Q: What is the target, and what kind of site does it offer?

A: It is PrgE from Enterococcaceae, annotated as a type III secretion system protein. The site spans strands, loops and a helical stretch, mixing aromatic side chains with polar and charged ones.

Q: The target sequence is: MKYTRPLQREEIKNEFSIGSHPATIKKVKNMFSKNTGAPMFRMLVTGENEEEATHYLVFGNSYTESNVNFLLASIEDNGVDIPDIDFGFNPETLNFLKGKAVYIEIKETEYNGSKQNSIDKFLNLKEFEESDTSTEDSSVYDGWED

The starting design, a 70-residue minibinder, is: NELSEDERMDYFELLALARGMARLGLSDAEEAREEFAKMGFSEEGTERAADFYRDFLRRHYPEQYEEFEQ

Structure prediction before any mutation:
């Protein structure tokens, strides 16, 4: 093996902060579980400040329908009419998801001692507005009084 | 800690499954193992996935974790 001097460390992708974010499904790729052979979509989800998060959508289990429907509700609440197609592990679903705006909730998780912020769930608009209650509309008065 | 590519893939799959299971209120250790086995995990894979799920509940869903420990 020939020595190659490292010139710089690999850049760390921007993480989402914990909490609610608008985001976009930038990429969707077909893959299969090495554990079960189950079909999956690997999704790259990006934020307004170039944040990135990876999210898997696993098909063929008791939780698939619920997971897909919450994702679709988030897309719908971003102004998209949901088409009457067979949502599943197929090219039409994959192509539909690419480029769609969503609302996401981010939590810290840990695996094998490695901590990272990851997508906990996809939010509808009501959930997003409730969880993204910055104090922008809170009472902010100047402090002068009699 | 840097995860290998295989570990990252394993992590994201288990995380997606655990979140779905927790959302539906699964809080019985034998039921969790049965669910992973139904999905097609090997005997060793089922135990590893169930261990991940237990730790996931401990960190994020403590009320379910208390039931899970029964």
């Amino acid at each position: 093996m020939k020595y190659t001097r490292p010139l710089q460390r690999e850049e760390i992708k921007n993480e989402f902060s914990i909490g609610s974010h608008p985001a976009t499904i930038k990429k969707v790729k077909n893959m299969f579980s090495k554990n079960t052979g189950a079909p999956m979509f690997r999704m790259l989800v990006t934020g307004e400040n170039e944040e990135e998060a990876t999210h898997y959508l696993v098909f063929g289990n008791s939780y698939t329908e619920s997971n897909v429907n919450f994702l679709l509700a988030s897309i719908e609440d971003n102004g998209v009419d949901i088409p009457d197609i067979d949502f599943g592990f197929n090219p039409e679903t994959l192509n539909f998801l690419k480029g769609k705006a969503v609302y996401i909730e981010i939590k810290e998780t840990e695996y094998n001692g490695s901590k990272q912020n990851s997508i906990d769930k996809f939010l509808n608009l009501k959930e997003f507005e409730e969880s993204d209650t910055s104090t922008e509309d809170s009472s902010v008065y100047d402090g002068w009084e009699d | 800690n840097e995860l290998s590519e295989d570990e990252r893939m394993d992590y994201f799959e288990l995380l997606a499954l655990a979140r779905g299971m927790a959302r539906l209120g699964l809080s019985d250790a034998e039921e969790a193992r049965e669910e992973f086995a139904k999905m097609g995990f090997s005997e060793e894979g089922t135990e590893r996935a169930a261990d991940f799920y237990r730790d996931f509940l401990r960190r994020h869903y403590p009320e379910q974790y208390e039931e899970f420990e029964q």

How do they fit together?

A: The binder's first helix supplies most of the interface, with support from its second and third helices and its loops. However plausible they seem, all structures and binding effects here are computed, not measured.

Q: What does L3M do in the binder's opening loop, where Leu3 rests against the target's Tyr111 and Ser114?

A: Predicted affinity is about unchanged, so the starting design remains the incumbent, the best design so far. Met3 keeps the contact with Tyr111 but not Ser114, suggesting that another hydrophobic side chain can serve here.

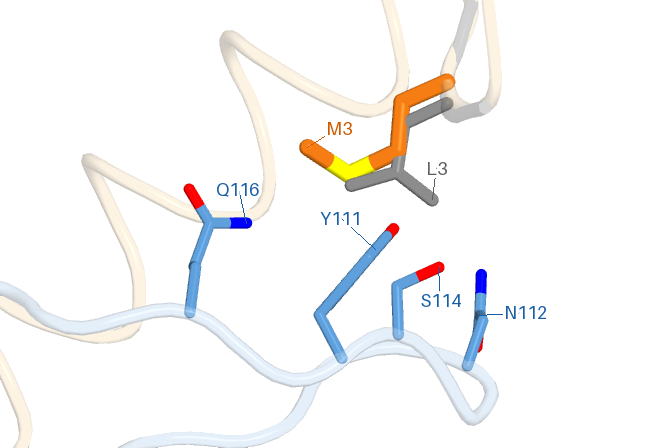
L3M beside target Tyr111, Asn112, Ser114 and Gln116, with the old side chain gray, the new one orange and target residues blue. The close-ups each come from a single predicted structure, whose polar contacts are dashed; some don't hold up in repeat predictions, and the text doesn't count them.

Q: His60, in the binder's third helix, lies against target Thr109. How does H60Q fare?

A: It is predicted to be tolerated, without displacing the incumbent. Gln60 instead touches target Lys107 and hydrogen-bonds to the backbone of target Glu108, apparently an even trade.

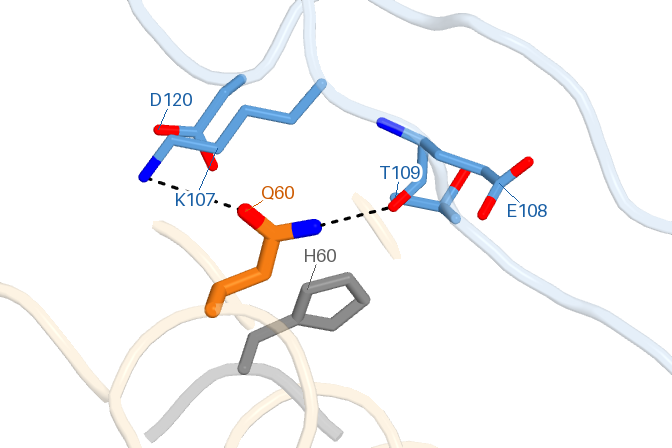
H60Q with target Lys107, Glu108, Thr109 and Asp120.

Q: What if L3R puts a charge where the binder's leucine meets target Tyr111 and Ser114?

A: Computed binding goes down. Arg3 finds no lasting contact, and hydrogen bonds from binder Asn1 to Ser114 and binder Asp10 to Tyr111 disappear. Leucine and methionine probably suit the aromatic ring better than a side chain whose charged tip favors water.

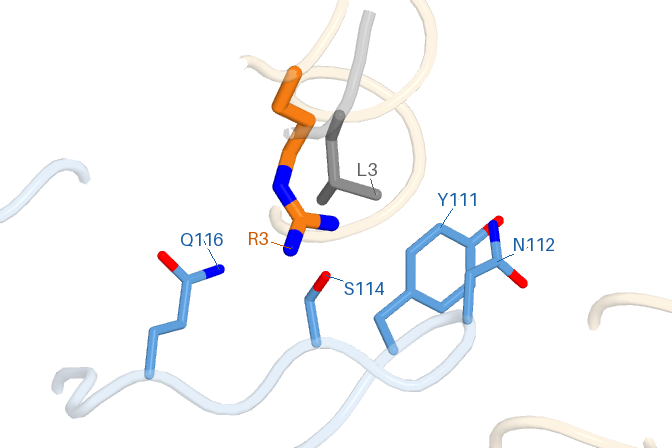
L3R with target Tyr111, Asn112, Ser114 and Gln116.

Q: Binder Met9, in the first helix, touches target Met31 and Lys34. What happens with M9Y?

A: The variant ranks far worse. Tyr9 keeps those partners, reaches target Ser33, Met40 and Tyr56, and hydrogen-bonds to the Lys34 backbone. Meanwhile, binder Asp10 rests against target Tyr111 but loses its hydrogen bond to it. The bulky ring may shift the helix, though the contacts do not explain so large a drop.

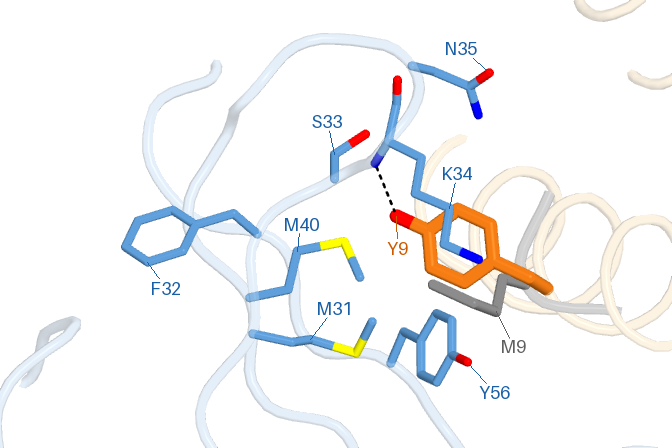
M9Y among target Met31, Phe32, Ser33, Lys34, Asn35, Met40 and Tyr56.

Q: And Y61W, at a binder loop residue that only grazes target Lys107 and Asp120?

A: That gives a poorer predicted binder. Trp61 makes no consistent target contact, although binder His60 now touches Lys107. The larger ring may fit the loop less well, but the cause is unclear.

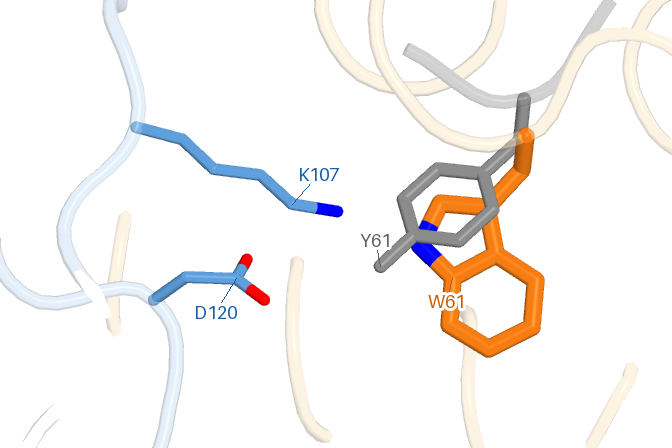
Y61W near target Lys107 and Asp120.

Q: Leu14, in the binder's first helix, makes only glancing contact with target Tyr111. What does L14G do?

A: Predicted affinity decreases sharply, and no reliable bound arrangement emerges. Glycine removes hydrophobic bulk and favors helices poorly, so the damage probably lies in the binder's own fold.

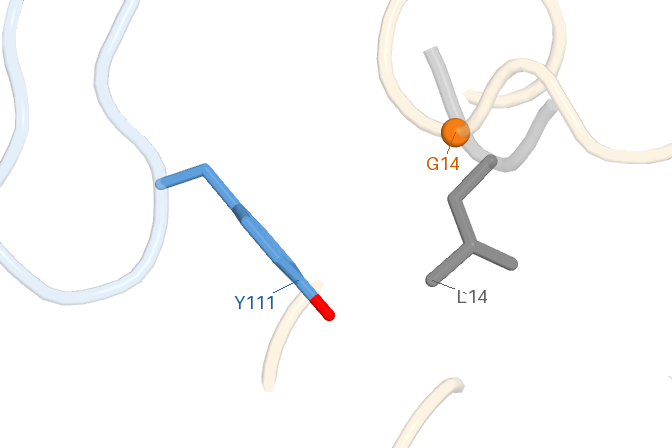
L14G overlaid on the incumbent's pose, beside target Tyr111.

Q: How about M9E, replacing the binder methionine that lies against target Met31 and Lys34?

A: Predicted affinity increases, and this variant becomes the incumbent. Glu9 still touches Met31 and forms a salt bridge with Lys34, which already pairs with binder Asp6. The added charge pairing likely outweighs the loss of a salt bridge between binder Arg19 and target Asp120. Given the tyrosine result, this position seems to reward complementary charge over bulk.

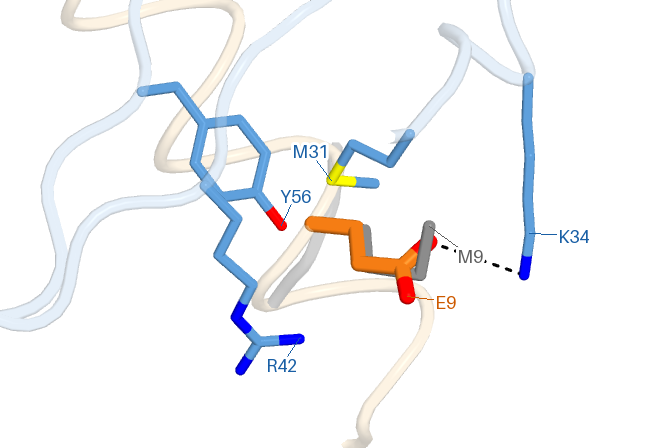
M9E with target Met31, Lys34, Arg42 and Tyr56.

Q: With M9E carried forward, binder Leu3 still touches target Tyr111 and Ser114. What does L3M do now?

A: It again ranks about the same, and leucine stays. Met3 touches only Tyr111, and binder Glu7 loses its hydrogen bond to target Asn112. Covering the ring may be this position's main job.

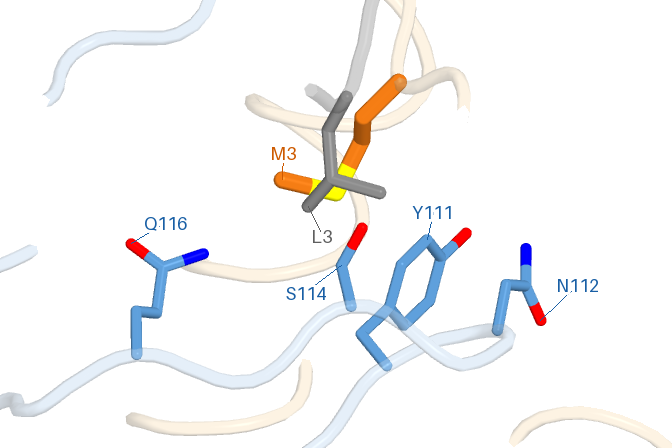
L3M alongside target Tyr111, Asn112, Ser114 and Gln116.

Q: Binder Gly40 sits in a loop, just brushing target Asn35 and Thr36. What comes of G40A?

A: The substitution is predicted to be severely damaging, leaving the binder's placement uncertain. Glycine can adopt backbone angles that alanine disfavors, so this turn may need that freedom, or may lack room for a methyl group.

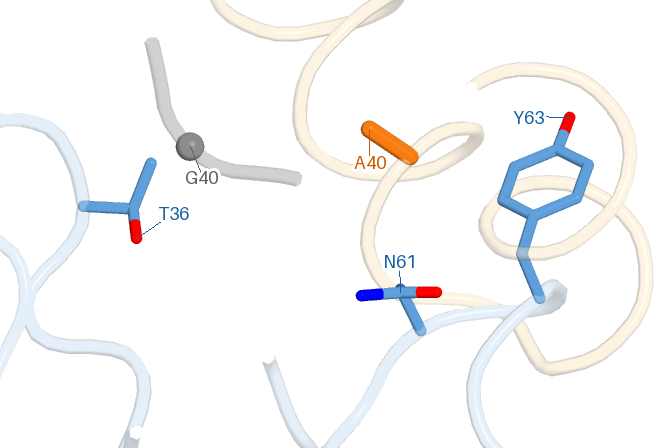
G40A overlaid on the incumbent's pose, with target Thr36, Asn61 and Tyr63.

Q: Arg23, in the binder's first helix, hydrogen-bonds to target Ser66 and Asn67 and leans on target Phe70. What about R23Y?

A: Computed binding goes down steeply, with no dependable model of the complex. A rigid tyrosine probably cannot reproduce arginine's combination of long reach and hydrogen-bond donors along this target helix.

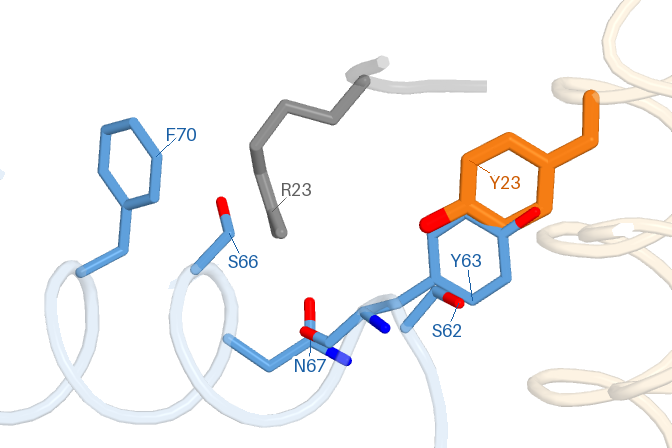
R23Y overlaid on the incumbent's pose, with target Ser62, Tyr63, Ser66, Asn67 and Phe70.

Q: Binder Arg59, in the third helix, lies against target Glu110 and forms a salt bridge with it. How does R59Q compare?

A: It is a better predicted binder and becomes the incumbent, retaining M9E. Gln59 stays against Glu110 and hydrogen-bonds to its backbone. Elsewhere, binder Glu13 gains contact with target Tyr56, while binder Glu9 leaves target Met31. Exposed salt bridges often contribute little, so a shorter side chain holding the backbone may be worth more here.

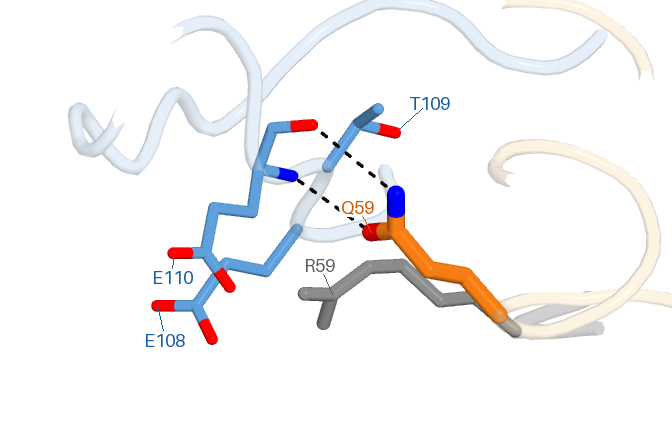
R59Q with target Glu108, Thr109 and Glu110.

Q: Binder His60 now touches target Lys107 and Thr109 and hydrogen-bonds to the latter. What does H60Q do in this setting?

A: This time it ranks worse. Gln60 makes only a hydrogen bond to the backbone of target Glu108, and binder Glu7 and Tyr11 lose theirs to target Asn112 and Ser118, respectively. Histidine is more engaged here than in the starting design, which may explain why the same substitution now has a cost.

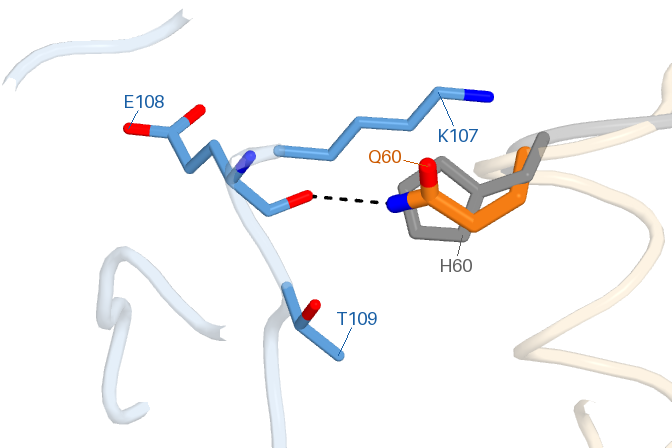
H60Q with target Lys107, Glu108 and Thr109.

Q: Met21, in the binder's first helix, presses against target Tyr63. What is the effect of M21L?

A: Predicted affinity decreases greatly, and the binder cannot be placed with confidence. Both residues are hydrophobic, so shape is the likely issue: branched leucine may not fit where flexible methionine does.

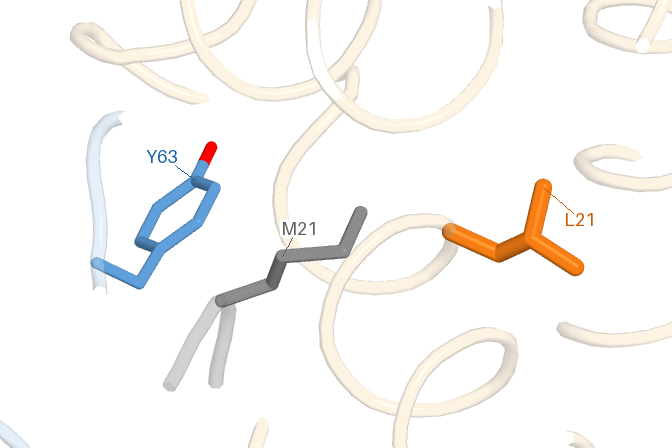
M21L overlaid on the incumbent's pose, beside target Tyr63.

Q: In the same helix, binder Glu13 hydrogen-bonds to target Ser33 and Asn35 and touches target Met40 and Tyr56. What follows from E13P?

A: The variant is a far poorer predicted binder, without a convincing bound structure. Proline lacks the carboxylate for those hydrogen bonds and probably also distorts the main binding helix.

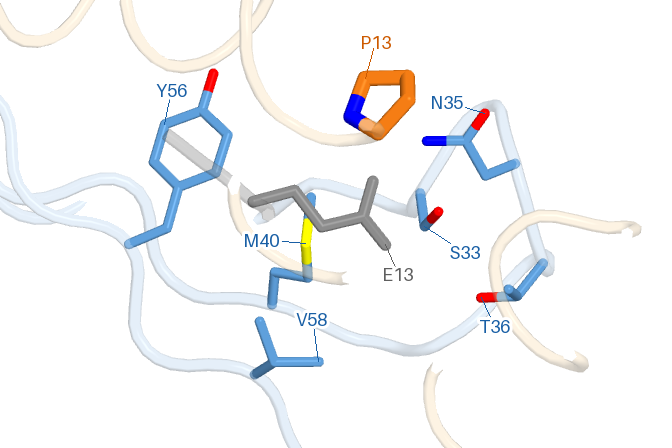
E13P overlaid on the incumbent's pose, with target Ser33, Asn35, Thr36, Met40, Tyr56 and Val58.

Q: And M39Q, where the binder's second helix meets target Asn61 and Tyr63?

A: Computed binding goes down. Gln39 only skims those residues and target Thr36, while binder Asp10 and Arg48 lose hydrogen bonds to target Tyr111 and Asn35, respectively. A polar amide is probably a weaker partner for Tyr63 than methionine's nonpolar end.

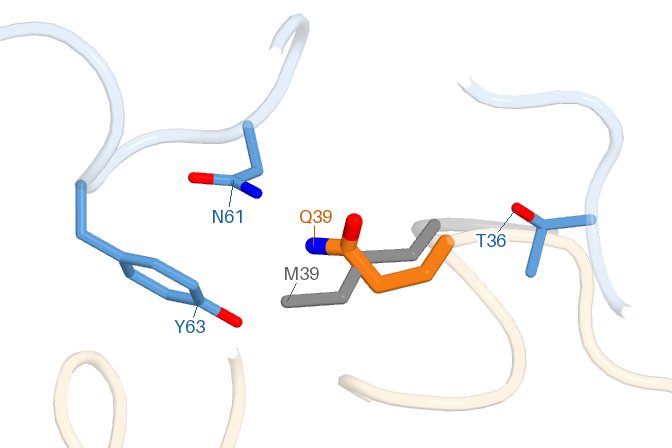
M39Q with target Thr36, Asn61 and Tyr63.

Q: Binder Arg8, in the first helix, has only marginal contact with target Thr54 and Gln116. What does reversing its charge with R8E do?

A: The substitution is predicted to be tolerated, and the incumbent stands. Glu8 just grazes Gln116, and binder Asp10 loses its hydrogen bond to target Tyr111. Charge seems to matter little at this peripheral position.

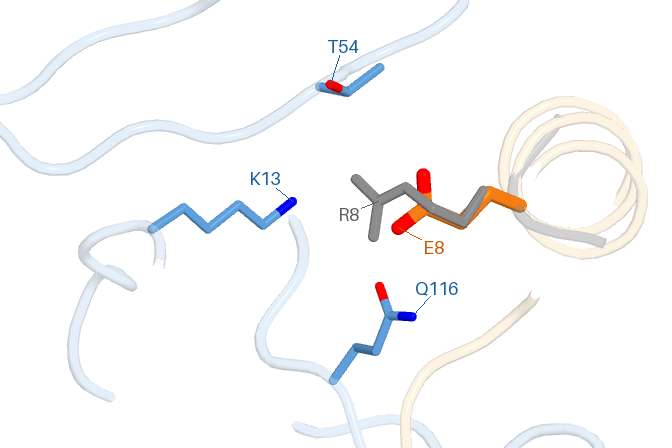
R8E with target Lys13, Thr54 and Gln116.

Q: Phe41, in a binder loop, sits against target Asn35 and Thr36. How does F41N fare?

A: It ranks far worse, and its binding geometry is unresolved. Small, polar asparagine probably cannot fill the space left by the ring, which may also brace the binder's loop.

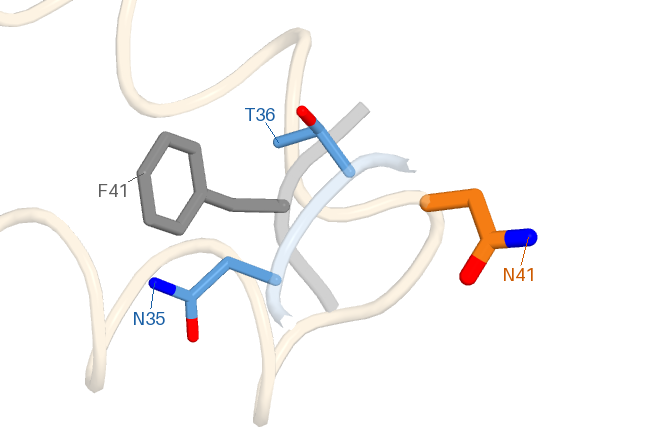
F41N overlaid on the incumbent's pose, with target Asn35 and Thr36.

Q: Which design is best overall?

A: The variant carrying M9E and R59Q, which ranks far better than the start and has a confidently predicted interface. Its sequence is: NELSEDEREDYFELLALARGMARLGLSDAEEAREEFAKMGFSEEGTERAADFYRDFLRQHYPEQYEEFEQ

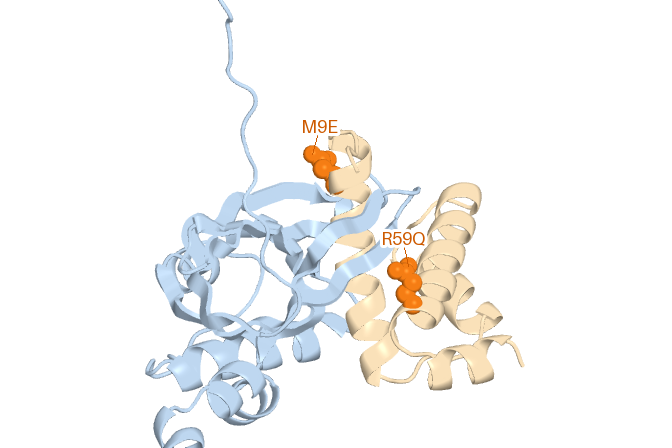
The whole final complex, with the target pale blue, the binder pale orange and the side chains changed by M9E and R59Q as orange spheres.

Q: What does this target want from a binder?

A: The predictions favor a first helix with acidic side chains facing the target's Ser33 to Asn35 stretch: binder Asp6 and Glu9 pair with target Lys34, while binder Asp10 and Glu13 make hydrogen bonds. Farther along, they favor the binder's long, hydrogen-bonding Arg23 against target Ser66, Asn67 and Phe70. On the third helix, they prefer binder Gln59 at the backbone of target Glu110, alongside binder His60 at target Thr109.

The target's tyrosines are covered largely by hydrophobic side chains. Binder Met21 and Met39 suit Tyr63, and leucine or methionine at binder position 3 suits Tyr111. Binder Phe12 and Ala16 cover Tyr56, though no variant tests them.

The predictions disfavor arginine at binder position 3, tyrosine at 9 or 23, leucine at 21, polar amides at 39 or 41, and tryptophan at 61. They also argue against helix-breaking residues at 13 and 14 and for keeping binder Gly40, since a residue with little target contact may still hold the interface in shape.